Student: The target is a bacterial DUF6265 domain-containing protein, with this sequence: MRYTLLLLSLFTLLLYSCKNEEKHAVVSSQFDYLIGDWERTNSKGGSATSEHWRAATSEDLRGHGYTIEDEDTVFNERMRIYKKQEQWMLSISGPNEKPTLFKITQHTNSAFTAVNPDNEFPKIITYSYFDDVLTATISAEDTEIPFIFWRMED

The starting minibinder is: DEYEEIKKVFEENENDPAKLLKYLIEIAEKKGLDELVKILKAALEALEMDSKEREKAINKLISKFEKYARSPGGVPKELVKAVLDVFEIIEDN

Backbone model:
Amino acid sequence: MRYTLLLLSLFTLLLYSCKNEEKHAVVSSQFDYLIGDWERTNSKGGSATSEHWRAATSEDLRGHGYTIEDEDTVFNERMRIYKKQEQWMLSISGPNEKPTLFKITQHTNSAFTAVNPDNEFPKIITYSYFDDVLTATISAEDTEIPFIFWRMED
Amino acid sequence: DEYEEIKKVFEENENDPAKLLKYLIEIAEKKGLDELVKILKAALEALEMDSKEREKAINKLISKFEKYARSPGGVPKELVKAVLDVFEIIEDN
Repeated sequence: MRYTLLLLSLFTLLLYSCKNEEKHAVVSSQFDYLIGDWERTNSKGGSATSEHWRAATSEDLRGHGYTIEDEDTVFNERMRIYKKQEQWMLSISGPNEKPTLFKITQHTNSAFTAVNPDNEFPKIITYSYFDDVLTATISAEDTEIPFIFWRMED
Repeated sequence: DEYEEIKKVFEENENDPAKLLKYLIEIAEKKGLDELVKILKAALEALEMDSKEREKAINKLISKFEKYARSPGGVPKELVKAVLDVFEIIEDN
């Protein structure tokens, strides 16, 4: 990507801590439960995994997932929920990789299912929110990996 | 059928995680899955550690694999299942 993306990653950390208008974004009620900072509770230990979601517009949510081991970031992922011609989409990419797109085929005010049957794994990604717990599950057929999060205190 | 062969190998070697890891490393190498190969080789090396150090190393590798598997387009589902199964065997011993 361009040098602006690298500068934006550094600058967004600084700007985000200084911005007082972050709450002006309008978010669809269908995905409001995602907004915030989430810490994984079912890691095996030795690492800390988190996800962070914010609304850019009512139809554009941006997520960032990372894992830290021994003070080093060892995994970094960007996510996006957006509407394309009335179809909600989930996009997932690593730092230097082209996004993989999933169609959101079902969604409620507390859950969604996104599918890409052409992908080997995962073919299905689900997010569901219940009782202050956010669960993101990746799967294909009978194989699944759950990521269970608590909302972080701000 | 590769899935059926993996299943058979696991049934025949359920108490030998080192042999299972070596088998999976060979598959991952043939598929060009370099990051998975690194994870599996580290798991094989961890089997030589004392049980407390081994548990820490394996836990880190499980976490790394779970995030790696989330990156779309990398690992066939049958291989994902096999890797999860071998980690479960290691944890049970």

Tutor: All structures and outcomes here are computed rather than measured, so real binding may differ.

Student: What does the binder mutation E66D do?

Tutor: It is predicted to be tolerated, with no real gain, so E66 stays. From helix 4, E66 forms a salt bridge with the target's R40 and rests against its I145 and F147. The shorter aspartate keeps both the charge and those contacts.

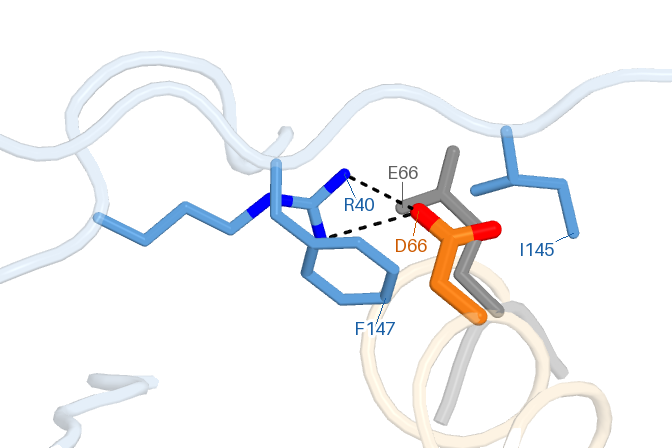
E66D beside target R40, I145 and F147, with the old side chain gray, the new one orange and target residues blue. Only one of the repeated predictions is pictured each time, with dashes for its possible hydrogen bonds; a bond that most other predictions lack is treated as absent in the text.

Student: How about E66Q with Y68N and S71G?

Tutor: That step is computed to be unfavorable and is dropped. Q66 only hydrogen-bonds to target R40, while binder positions 68 and 71 graze the target both before and after. Losing the salt bridge may be the cost, but the mutations aren't tested separately.

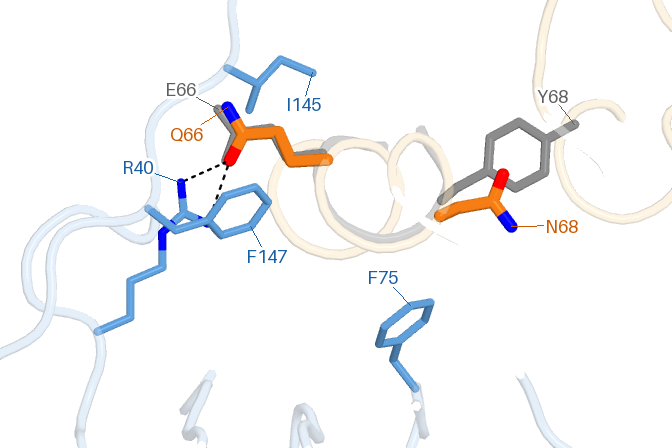
E66Q and Y68N with target R40, F75, I145 and F147.

Student: And K60G, I62A and E66K together?

Tutor: They are predicted to be severely damaging, leaving no reliable placement for the binder. They remove K60's salt bridge to target D70, trim I62 where it meets target K44, and put a positive charge by target R40. Any of these could contribute.

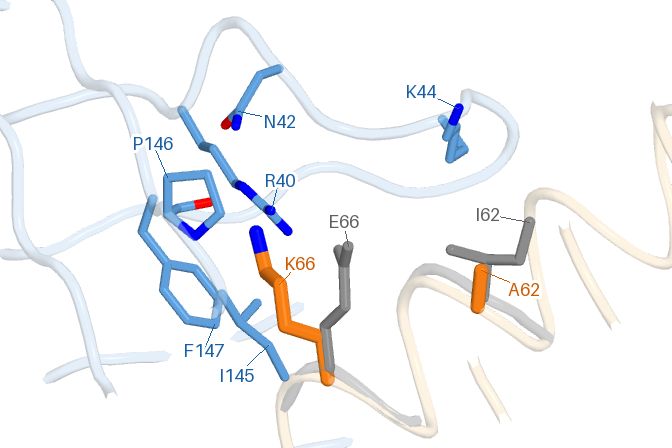
E66K and I62A overlaid on the earlier pose, near target R40, K44, I145 and F147.

Student: What happens with K60Y, E66W and K81T?

Tutor: This set is computed to be strongly unfavorable, and how it would dock is unclear. K81, on helix 5, hardly reaches the target, so I suspect the loss of the charges that pair with target D70 and R40.

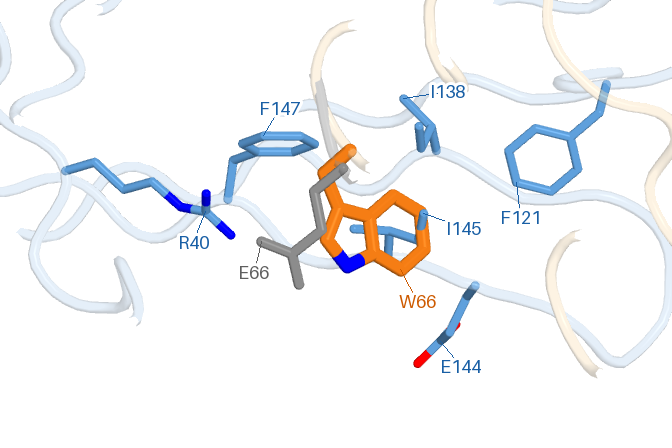
E66W overlaid on the earlier pose, near target R40, I145 and F147.

Student: What about E66A alone?

Tutor: Even alone it is predicted to be severely damaging, with no dependable complex. Alanine can neither pair with target R40 nor cover much of I145 and F147, which suggests that E66 anchors the interface.

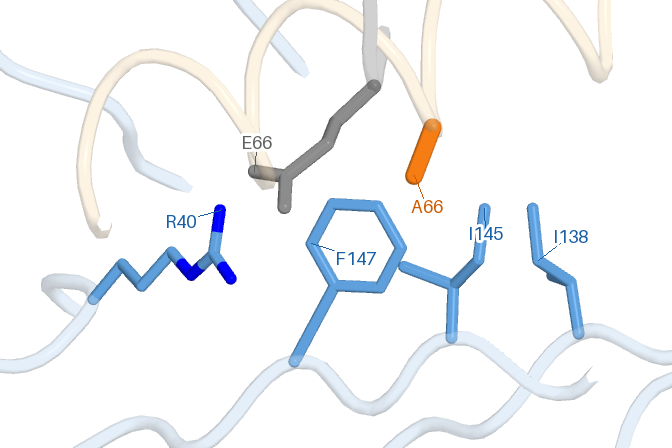
E66A with target R40, I138, I145 and F147.

Student: Does K81R change anything?

Tutor: It is computed to be neutral, so the starting design remains the best design so far. Either positive side chain merely brushes the target's D142 and T143.

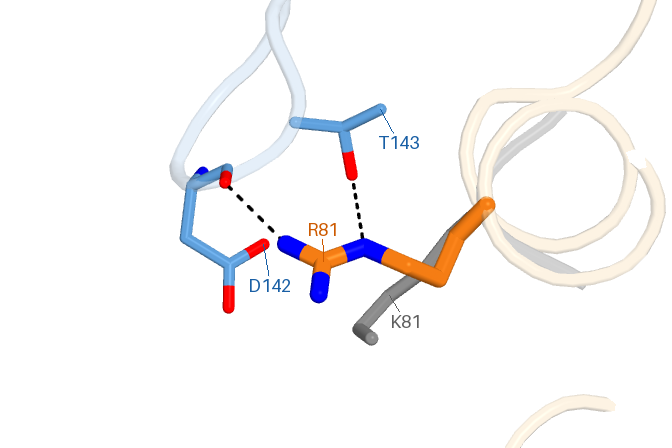
K81R near target D142 and T143.

Student: How does I62S fare?

Tutor: The mutation is predicted to be damaging and is left behind. I62 lies against target K44, whose long hydrocarbon stem suits a nonpolar partner, and serine scarcely reaches it. The binder's E66 and K67 also lose contact with target F147, so I62 may help seat helix 4.

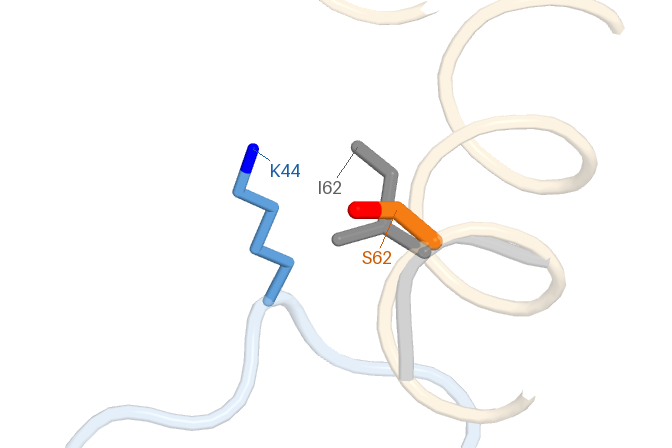
I62S beside target K44.

Student: And Y3D, L33Y and E55L?

Tutor: They are predicted to be tolerated, but bring no benefit and aren't kept. The positions lie in helix 1, a loop and helix 4, and none has a lasting target contact before or after.

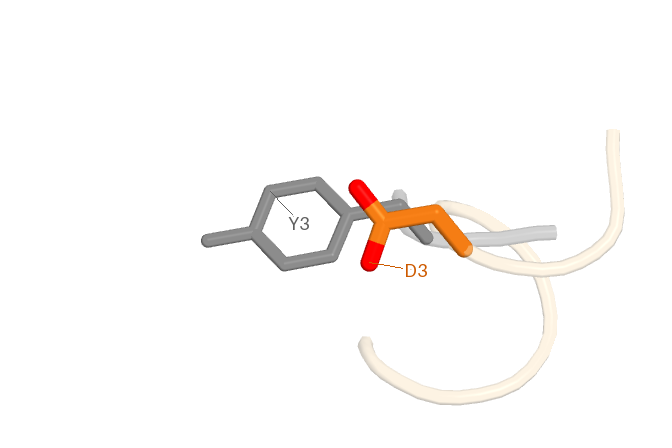
Y3D, with no target residue close enough to draw.

Student: What does K64R do?

Tutor: It is computed to be favorable and becomes the best design so far. On helix 4, K64 only skims target E69, whereas R64 forms a salt bridge with it. Arginine's longer reach and broad charged tip probably make the difference. The binder's K60 now touches E69 too.

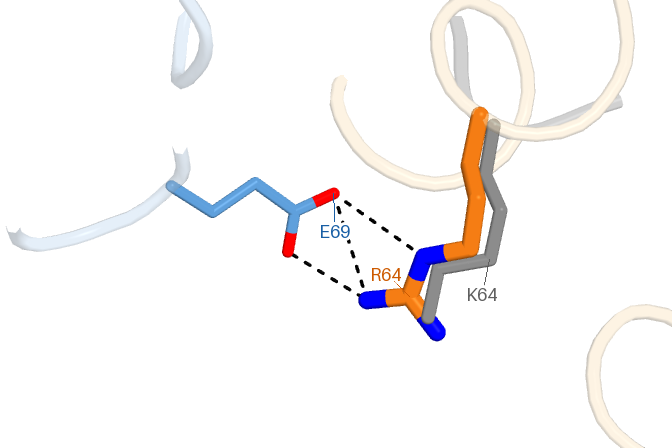
K64R beside target E69.

Student: Suppose that design takes R64M, A69R and V75A?

Tutor: The combination is predicted to be highly damaging, and no credible docking emerges. Methionine cannot keep the new salt bridge, and arginine may crowd the spot where the binder's small A69 meets target F121. Binder V75 has little contact to lose. The blame can't be assigned to one mutation.

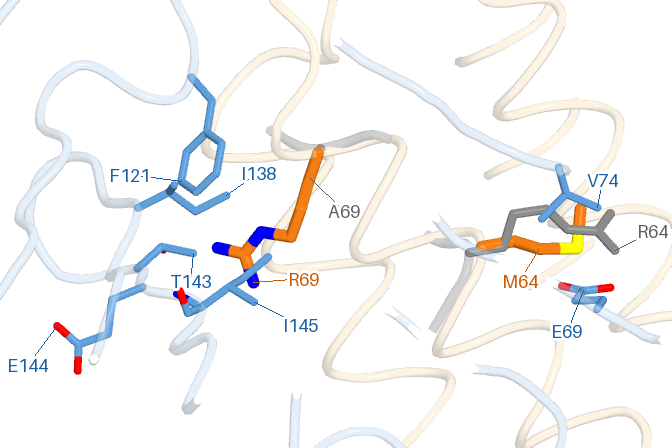
A69R and R64M overlaid on the earlier pose, near target E69, F121 and I145.

Student: What about R64K, E66A and G74S?

Tutor: That step is computed to be very unfavorable, with the binder's position again uncertain. It undoes K64R and alters a loop glycine with no steady target contact, but E66A could suffice to explain it, given its earlier effect alone.

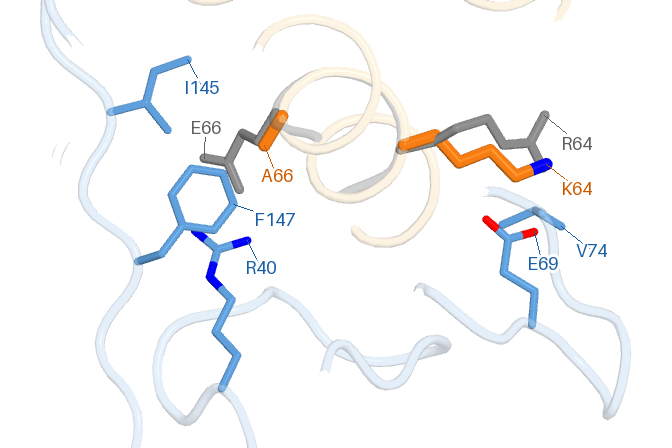
E66A and R64K overlaid on the earlier pose, near target R40, E69, I145 and F147.

Student: How does S63D turn out?

Tutor: It is predicted to be advantageous and joins K64R in the best design so far. S63, on helix 4, hydrogen-bonds to target S47. Aspartate keeps that bond, nestles against target S43 and K44, and hydrogen-bonds to the backbone of K44, G46 and S47. A carboxylate is a good acceptor for backbone NH groups, which likely explains its fit to this loop.

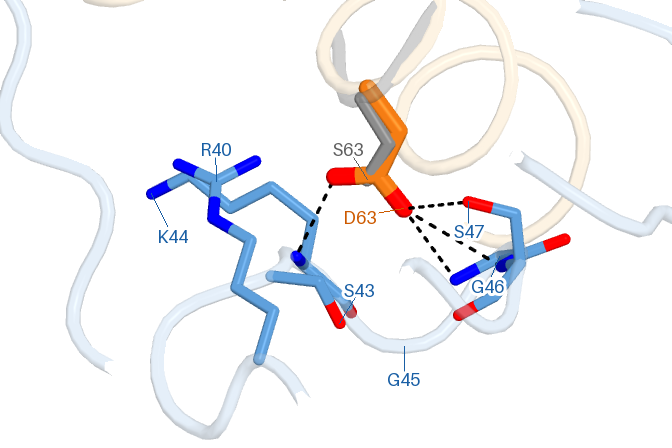
S63D with the target loop from S43 to S47 and nearby R40.

Student: And N59G?

Tutor: It is computed to make little difference, so N59 stays. Asparagine touches target K44 and hydrogen-bonds to its backbone, while glycine bonds backbone to backbone with target G45. That exchange may compensate, though the binder's E91 also loses its salt bridge to K44.

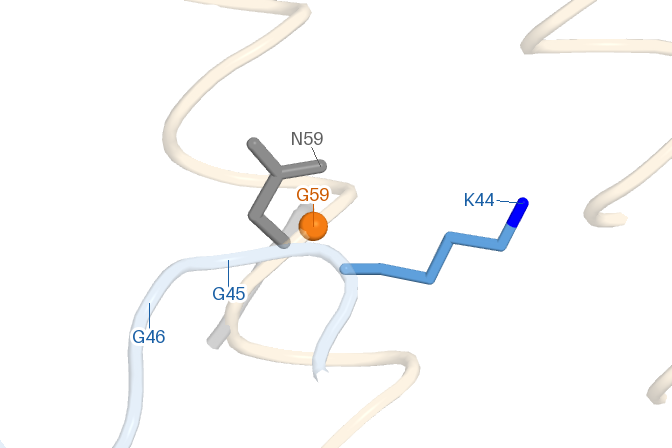
N59G beside target K44, G45 and G46.

Student: What does E66W do by itself?

Tutor: It is predicted to be severely damaging, with no trustworthy bound arrangement. Tryptophan might seem to suit target I145 and F147, but it is bulky and cannot form the salt bridge to R40. Nonpolar surface apparently doesn't replace the acid.

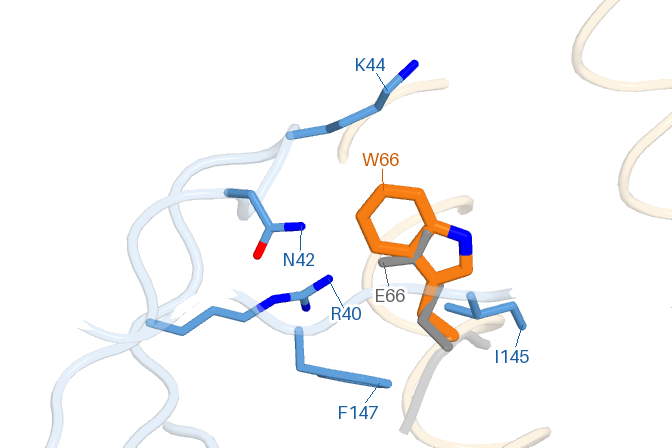
E66W near target R40, K44, I145 and F147.

Student: How about K67L, G73S and V80R?

Tutor: Together they are computed to be unfavorable and are set aside. L67 touches target T67 and F75, giving up lysine's salt bridge to target E77 and its contacts with T49 and F147. Binder position 73 has no steady contact either way. R80 keeps valine's contact with target F121 and adds salt bridges to E141 and D142, while the binder's R70 loses its hydrogen bond to target Y127. New salt bridges evidently don't guarantee a gain, and the cause remains unclear.

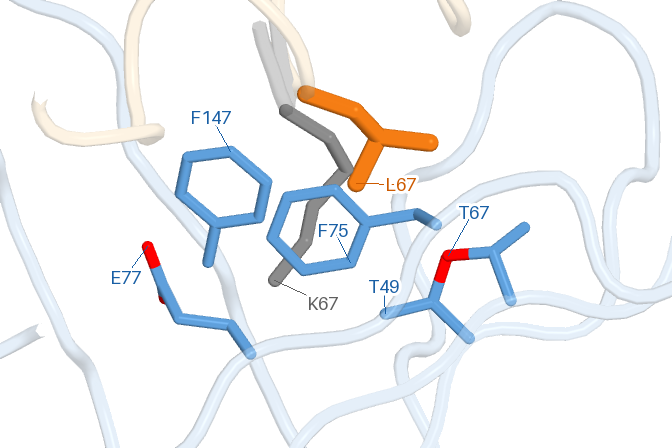
K67L with target T49, T67, F75, E77 and F147.

Student: And K67Q, S71I and P76L?

Tutor: This step is predicted to be advantageous and is kept. In the binder's loop after helix 4, S71 only grazes target F75, but I71 settles against target F75, E77 and G94. L76 rests on target E120, which proline hardly reaches. Q67 retains only the F75 contact, so the salt bridge to target E77 is not essential here. Added loop packing may explain the gain, though no mutation is isolated.

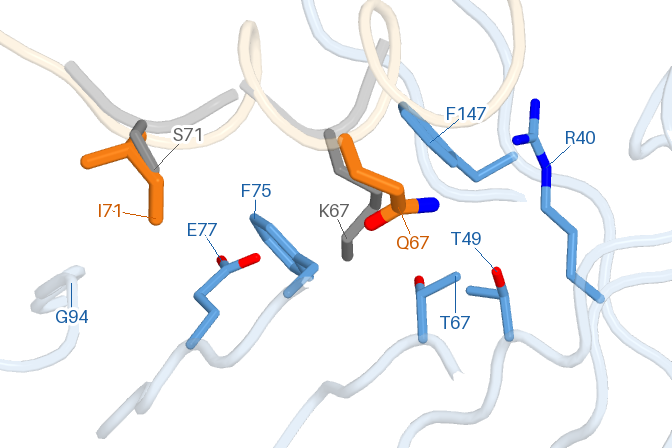
K67Q and S71I with target T49, F75, E77, G94 and F147.

Student: Which design is best overall?

Tutor: That one, carrying S63D, K64R, K67Q, S71I and P76L. It is computed to be far more favorable than the start, with a confidently modelled interface. Its sequence is: DEYEEIKKVFEENENDPAKLLKYLIEIAEKKGLDELVKILKAALEALEMDSKEREKAINKLIDRFEQYARIPGGVLKELVKAVLDVFEIIEDN

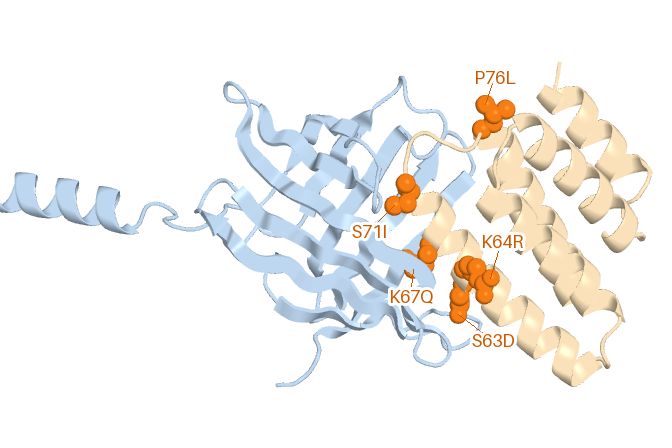
The final complex, with the target pale blue, the binder pale orange and the changed side chains as orange spheres.

Student: So what does this target want from a binder?

Tutor: The predictions favor a helix 4 with an acid at 66 facing target R40, aspartate at 63 for the S43 to S47 loop, arginine at 64 for E69, and a sizeable nonpolar residue at 62 against K44. The best design also keeps K60 paired with target D70, R70 with target E51 and E77, and A69 against F121, though none is tested alone. Larger nonpolar residues at binder positions 71 and 76 are favored as a set with Q67, while 59 and 81 allow the changes tried. Above all, the predictions favor avoiding alanine or tryptophan at 66, and also serine at 62.